# Designing a minibinder for a Bradyrhizobium NUDIX protein

The target is a NUDIX domain-containing protein from Bradyrhizobium. Its binding site spans an exposed strand, a glutamate-rich helix and neighboring loops.

Target sequence: MDLKRREATAAILFAQDGRLLLQQRDNIPGILHPGKVGLFGGHREGNEAFLDCIVREIFEEIGCRLPASSFQHLASRLGPDPDVPGGVVHGEIFVARNIPIDRLIVCEGTLLVMRPSAISEIAHKLVPSAHFALECFGYRL

Starting binder, 79 residues: QVSIEDKLDVVEETLEKLFQKREVKVIDDNGEETTPPPNPGQKPMTPENLTEEDFDFIVRAIARRLKKFLAQELRRNRQ

Computed backbone of the complex, before any changes:
Amino acid sequence: MDLKRREATAAILFAQDGRLLLQQRDNIPGILHPGKVGLFGGHREGNEAFLDCIVREIFEEIGCRLPASSFQHLASRLGPDPDVPGGVVHGEIFVARNIPIDRLIVCEGTLLVMRPSAISEIAHKLVPSAHFALECFGYRL
Amino acid sequence: QVSIEDKLDVVEETLEKLFQKREVKVIDDNGEETTPPPNPGQKPMTPENLTEEDFDFIVRAIARRLKKFLAQELRRNRQ
Repeated sequence: MDLKRREATAAILFAQDGRLLLQQRDNIPGILHPGKVGLFGGHREGNEAFLDCIVREIFEEIGCRLPASSFQHLASRLGPDPDVPGGVVHGEIFVARNIPIDRLIVCEGTLLVMRPSAISEIAHKLVPSAHFALECFGYRL
Repeated sequence: QVSIEDKLDVVEETLEKLFQKREVKVIDDNGEETTPPPNPGQKPMTPENLTEEDFDFIVRAIARRLKKFLAQELRRNRQ
């Protein structure tokens, strides 16, 4: 199914103090976007709704169990995959707030914590999908 | 091709990240990275102090990383 559309979710996460939570990818040769900064998220499994997908993915990536009501839908993307050359994606992007940062466990990459005012300083490190999502949210990059 | 050794390396790396130290960086207003001090009230997760929820998280984290690794290898091999 290498020609099929990827079905993916991602979330813009804010800590209780309003700081933004992002993932810096490991700087490993041969992976896509090594060392770049992205959002937490992942692929839909089976027939789960995209909302159920982001709830599951956030628990699996950072150990945080949030109810579905914590996630507000922000944007959809259907078309060329901004992160995968030649790929196609159906992506759904969410926002969740009040994340308890002192309990997070990140199984991949590194957790980055920043005030939203610092986003422009690291915009050049963002993977394209994160850049898209943050612009949809209203940040100037 | 994905070898058993490659899969085991993913498992071992995942366990090391989960049991040793969380990697957290704070980005200041100038875009510079710092490493915050560890939470002083939080004990490191060890095999001896795992809760059922911790174990569930570990198992899912391993499965997730293996799944991503295999998907990446399949895409690479198609090219």

Every structure and binding outcome here comes from computation rather than experiment. Each trial makes substitutions in the parent, the best binder so far. Residues belong to the binder unless marked as the target's.

## Trial 1

Q: Do valine 26 to alanine, isoleucine 27 to valine and arginine 60 to glutamine weaken or strengthen the predicted association?

A: They weaken it. In the parent's strand, Val26 grazes the target, while Ile27 rests against target Leu112 and Met114. Arg60, in the second helix, forms a salt bridge with target Glu60. Trimming the strand or removing that charge could be costly, but the variant's pose is too uncertain to tell.

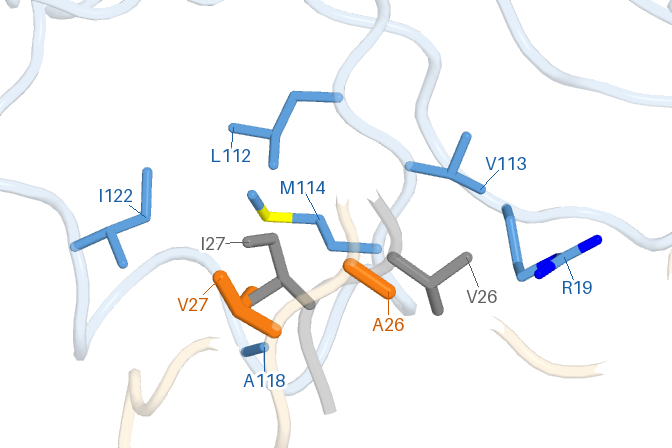
Isoleucine 27 to valine and valine 26 to alanine near target Leu112, Val113 and Met114, with old side chains gray, new ones orange and target residues blue. Each close-up shows one of several predicted models, with close polar atoms joined by dashes; the text follows the consensus of the predictions, so the two can differ.

## Trial 2

Q: Do arginine 22 to alanine, glutamate 33 to aspartate and alanine 61 to tyrosine damage the modelled interface?

A: Yes, binding likely suffers. In the parent, Arg22 hydrogen-bonds to the target backbone at Asp102 and Leu104, Glu33 pairs with target Lys125, and Ala61 sits against target Cys107. Tyrosine may be too bulky there, although no reliable pose emerges to support this.

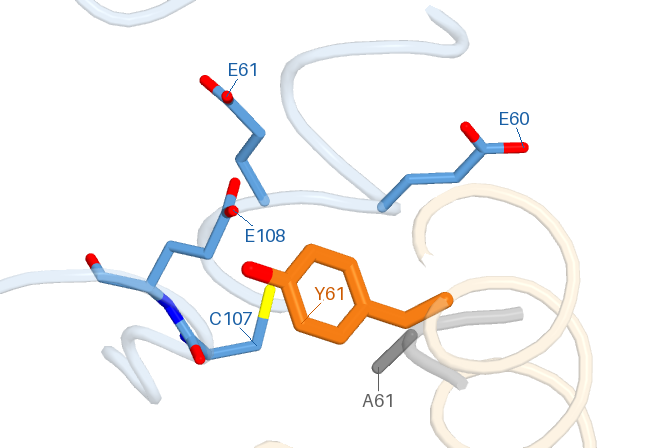
Alanine 61 to tyrosine, laid onto the parent's pose, near target Glu60, Glu61, Cys107 and Glu108.

## Trial 3

Q: Tighter or looser predicted binding after valine 24 to alanine, lysine 25 to isoleucine and isoleucine 27 to leucine?

A: Tighter, and all three carry forward. Ala24 still touches target Leu111. Ile25 replaces lysine's hydrogen bond to target Gln24 with close packing, staying against target Thr110 and Leu112. Leu27 keeps target Leu112 and Met114 and reaches target Ile122 in this model. Backbone hydrogen bonds to the target strand persist. A better nonpolar fit plausibly explains the shared gain.

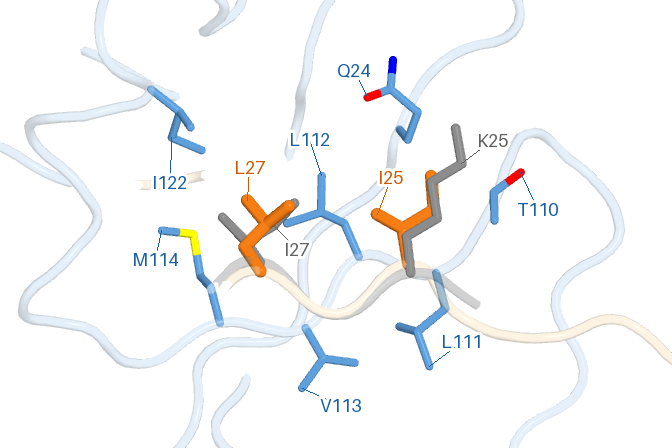
Lysine 25 to isoleucine and isoleucine 27 to leucine beside target Gln24, Thr110, Leu112, Met114 and Ile122.

## Trial 4

Q: Up, down or flat: how does lysine 68 to arginine affect predicted binding?

A: Flat, so the parent stays. Lys68, in the second helix, only brushes target Glu108, whereas arginine forms a salt bridge with it. Water may compete for this charge pair, leaving little net benefit.

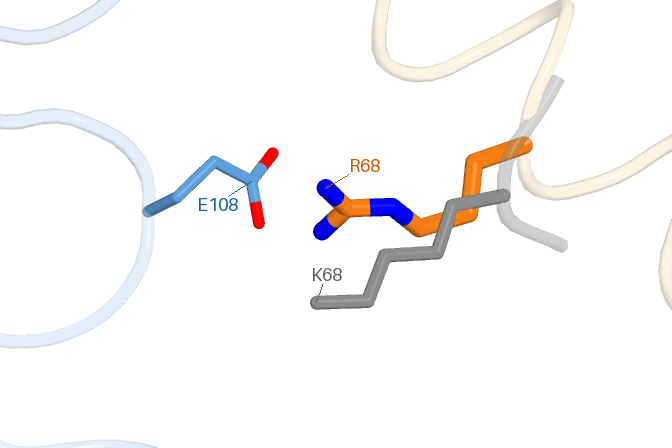
Lysine 68 to arginine beside target Glu108.

## Trial 5

Q: Does asparagine 39 to tyrosine strengthen the binder's modelled hold on the target?

A: No, binding stays roughly where it was, and the substitution is dropped. Asn39 lies in a loop with no lasting target contact. Tyrosine reaches target Ile101, but that extra nonpolar contact apparently adds little.

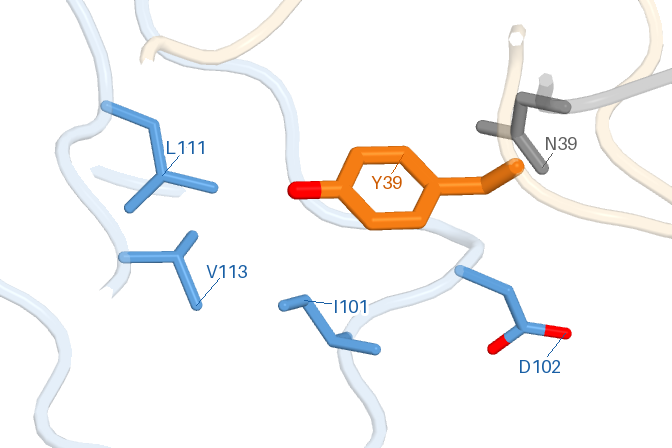
Asparagine 39 to tyrosine near target Ile101, Asp102, Leu111 and Val113.

## Trial 6

Q: How would you describe the predicted impact of lysine 17 to arginine, glycine 41 to asparagine and arginine 60 to alanine?

A: Positive, most likely, and this becomes the parent. Arg17, in the first helix, preserves the salt bridge to target Asp26, while loop position 41 still makes no steady contact. Ala60 gives up a salt bridge but remains against target Phe59 and Glu60. Nearby, Phe57 gains contact with target Ile62, and Ala61 with target Cys107. A small residue may let the helix settle closer, though no substitution is tested alone.

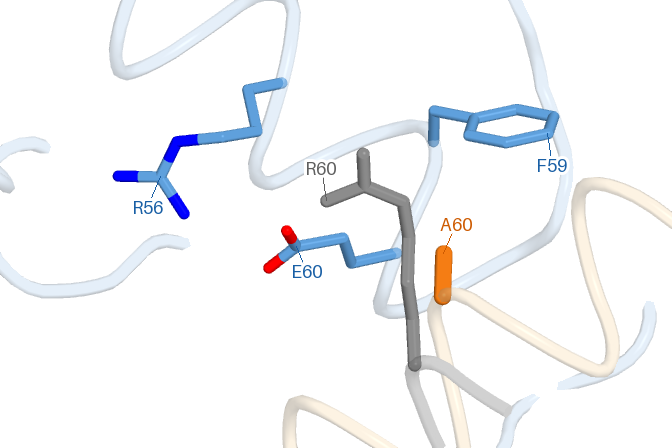
Arginine 60 to alanine near target Arg56, Phe59 and Glu60.

## Trial 7

Q: Do leucine 18 to lysine, leucine 27 to phenylalanine and aspartate 56 to threonine weaken or strengthen the computed association?

A: They weaken it greatly. The parent's Leu18 covers target Cys107, Leu27 lies against target Leu112 and Met114, and Asp56 has only glancing contacts. A charge at 18 or a rigid ring at 27 could disrupt nonpolar packing, but without a dependable pose this is conjecture.

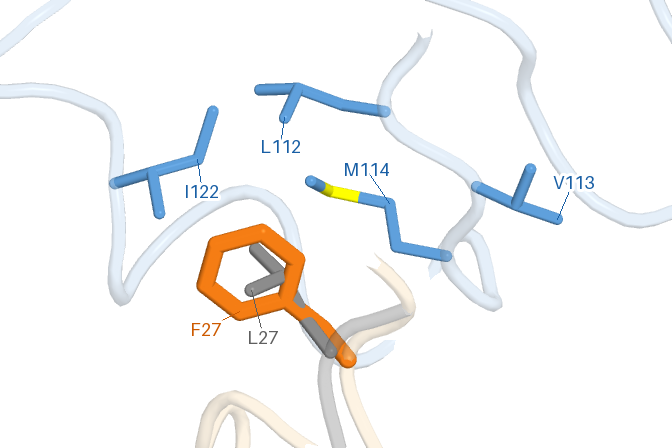
Leucine 27 to phenylalanine near target Leu112, Val113, Met114 and Ile122.

## Trial 8

Q: Do arginine 17 to glutamine, isoleucine 25 to methionine and aspartate 29 to glycine harm the modelled interface?

A: Yes, binding likely suffers badly, and the variant cannot be placed with confidence. Glutamine lacks the charge that pairs Arg17 with target Asp26. Methionine is more flexible and less suited to a strand than Ile25, while glycine may loosen the loop where Asp29 skims target Arg115. Any of these could contribute.

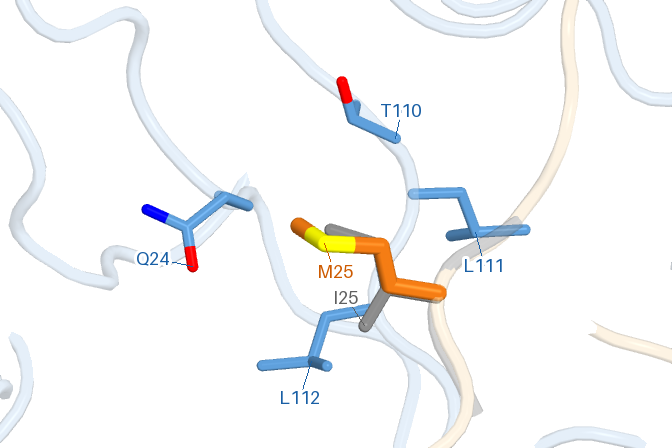
Isoleucine 25 to methionine near target Gln24, Thr110, Leu111 and Leu112.

## Trial 9

Q: Tighter or looser predicted binding after isoleucine 25 to valine, methionine 45 to isoleucine and arginine 65 to proline?

A: Much looser. The shorter Val25 keeps its backbone bonds but loses target Gln24 and Thr110. Ile45 touches target Ile105 as methionine does. Pro65 forfeits arginine's hydrogen bond to the backbone of target Cys107 and may distort the second helix. Leu18 and Ala61 also lose that cysteine, suggesting wider disruption.

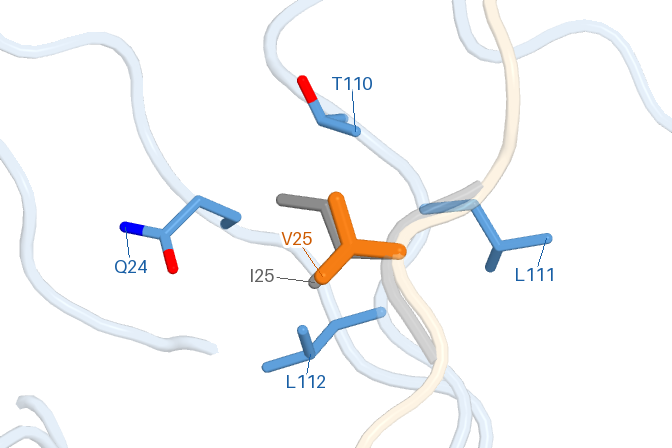
Isoleucine 25 to valine near target Gln24, Thr110, Leu111 and Leu112.

## Trial 10

Q: Up, down or flat: where does computed binding go with alanine 24 to glycine, asparagine 30 to glutamate and lysine 68 to isoleucine?

A: Down. Without alanine's methyl group, Gly24 hardly meets target Leu111. Position 30 remains marginal, near target Glu121. Ile68 cannot form the salt bridge to target Glu108 that lysine makes in this parent, and Arg17 loses its own to target Asp26. Lost packing and charge pairing may both matter.

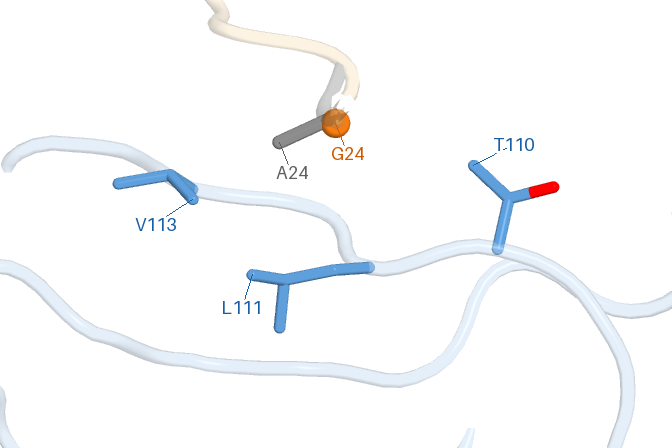
Alanine 24 to glycine near target Thr110, Leu111 and Val113.

## Trial 11

Q: Do arginine 17 to alanine, leucine 27 to glutamate and glutamate 53 to arginine strengthen the predicted hold?

A: No, binding gets far weaker, with no trustworthy pose. Judging from the parent, Ala17 would abandon target Asp26, and Glu27 would bring a charge against nonpolar target Leu112 and Met114. Arg53, in the second helix, would turn attraction to target Arg65 into repulsion.

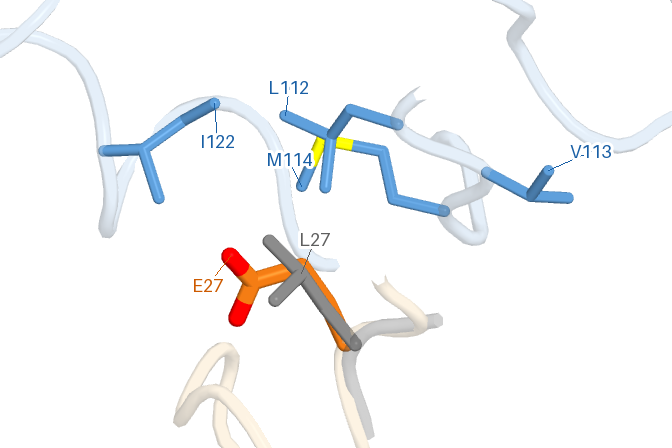
Leucine 27 to glutamate near target Leu112, Val113, Met114 and Ile122.

## Trial 12

Q: What is the expected impact on binding of arginine 17 to glutamine, leucine 27 to valine and glutamate 53 to isoleucine?

A: Strongly negative, most likely. Gln17 and Ile53 lose the salt bridges to target Asp26 and Arg65, respectively. Val27 retains its backbone bond and target Met114 but falls short of target Leu112. Valine here also features in trial 1, so it may be too small, though both trials include other substitutions.

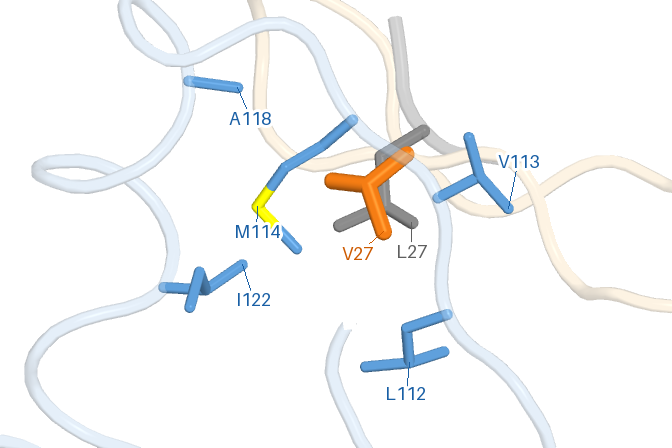
Leucine 27 to valine near target Leu112, Val113, Met114, Ala118 and Ile122.

## Trial 13

Q: Do glutamate 23 to asparagine, arginine 65 to histidine and lysine 67 to leucine weaken or strengthen the modelled association?

A: They weaken it sharply. Loop position 23 only skims target Thr110 either way. His65 loses the hydrogen bond to the backbone of target Cys107, perhaps for lack of reach, and Leu67 loses the salt bridge to target Glu45. Leu18 and Ala60 also shed contacts, suggesting that both helices sit less snugly.

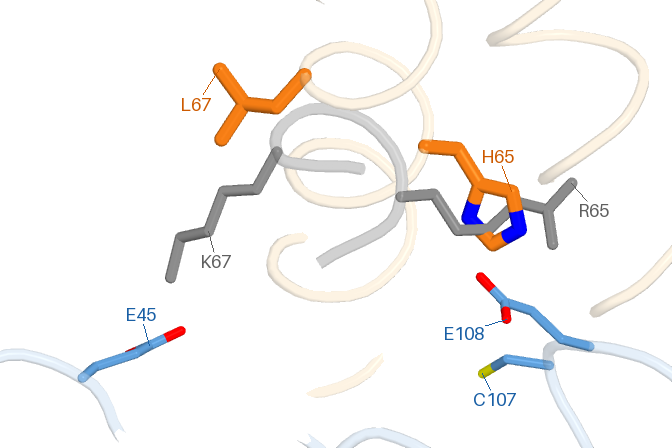
Arginine 65 to histidine and lysine 67 to leucine near target Glu45, Cys107 and Glu108.

## Trial 14

Q: Does arginine 64 to histidine damage the predicted interface?

A: No, it likely benefits binding, and it carries forward. Arg64, in the second helix, forms salt bridges with target Glu57, Glu61 and Glu108 and hydrogen-bonds to the backbone of target Gly41. Histidine gives these up, instead hydrogen-bonding to target Glu60 and Glu61 while nestling against both. Arg65 and Lys68 gain packing against target Cys107 and Glu108, respectively. This lone substitution suggests that a compact polar ring fits better here than a long charged chain.

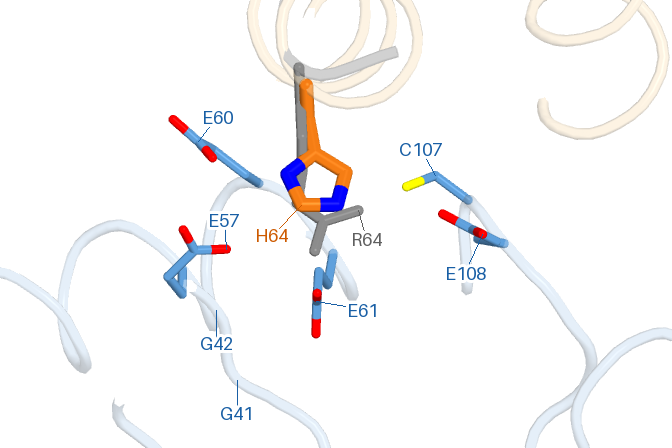
Arginine 64 to histidine among target Glu57, Glu60, Glu61 and Glu108.

## Trial 15

Q: Tighter or looser computed binding after leucine 27 to isoleucine, histidine 64 to lysine and arginine 76 to lysine?

A: Far looser. Ile27 keeps leucine's partners, and position 76 has no steady target contact before or after. Lys64 forms salt bridges with target Glu57 and Glu61 but loses histidine's contact with target Glu60, while Leu18 leaves target Cys107. This is consistent with fit outweighing charge at 64, although the other substitutions may contribute.

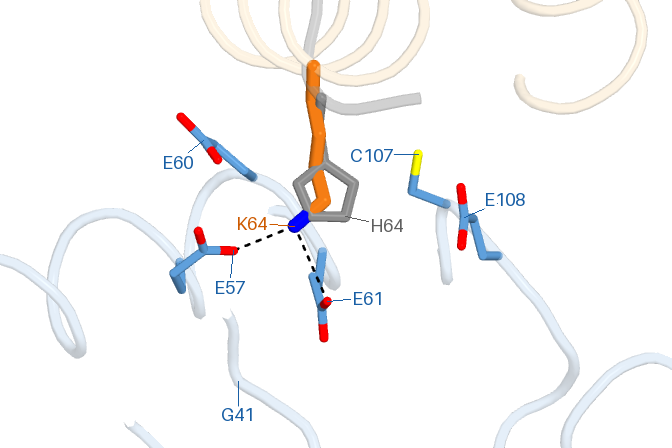
Histidine 64 to lysine among target Glu57, Glu60, Glu61 and Glu108.

## Trial 16

Q: Up, down or flat: how do isoleucine 4 to arginine, asparagine 30 to lysine and glutamine 42 to lysine affect predicted binding?

A: Flat, so the parent stays. Position 4, in the first helix, remains uninvolved. Loop positions 30 and 42 still only graze the target, near its Glu121 and Asp102, respectively. Neither lysine forms a salt bridge, which may explain why the added charge achieves little.

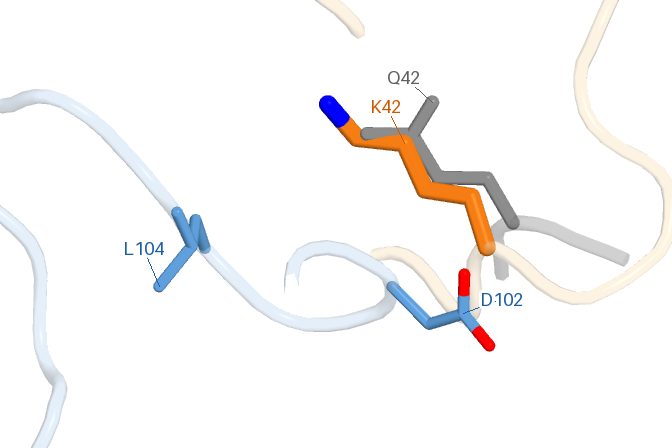
Glutamine 42 to lysine near target Asp102 and Leu104.

## The resulting design

The best design comes from trial 14 and includes the substitutions of trials 3 and 6. It is predicted to bind far better than the starting binder, with a confidently modelled interface.

Final sequence: QVSIEDKLDVVEETLERLFQKREAIVLDDNGEETTPPPNPNQKPMTPENLTEEDFDFIVAAIAHRLKKFLAQELRRNRQ

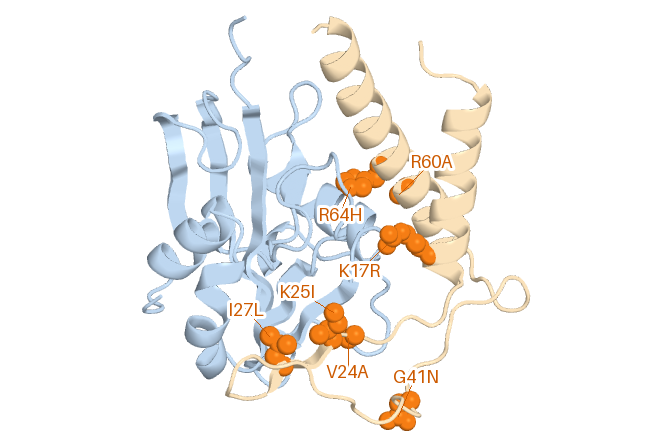
The whole final complex, with the target pale blue, the binder pale orange and side chains that differ from the start as orange spheres.

## What this target wants

The predictions favor a binder strand that pairs with the backbone of target Leu111 and Val113. Ile25 and Leu27 supply medium-sized aliphatic side chains against target Leu112, with Leu27 also meeting target Met114. Just before them, Ala24 touches target Leu111.

Along the second helix, the favored arrangement has aromatic Phe57 against target Phe59, Ile62 and Ile105, small alanines at 60 and 61, and histidine at 64 against target Glu60 and Glu61. Leu18, Ala61 and Arg65 gather around target Cys107. Charge pairs complete the modelled interface: Arg17 with target Asp26, Asp29 with target Arg115, Glu53 with target Arg65, Lys67 with target Glu45, and Lys68 with target Glu108.

The predictions discourage shrinking 25 or 27, putting a ring or charge at 27, enlarging 61, replacing Arg65 and removing the charges at 17, 53 or 67. These warnings are tentative because they come from combined substitutions. Extra peripheral contacts or charges bring little predicted benefit, and the clearest single gain comes from histidine at 64, even at the cost of salt bridges.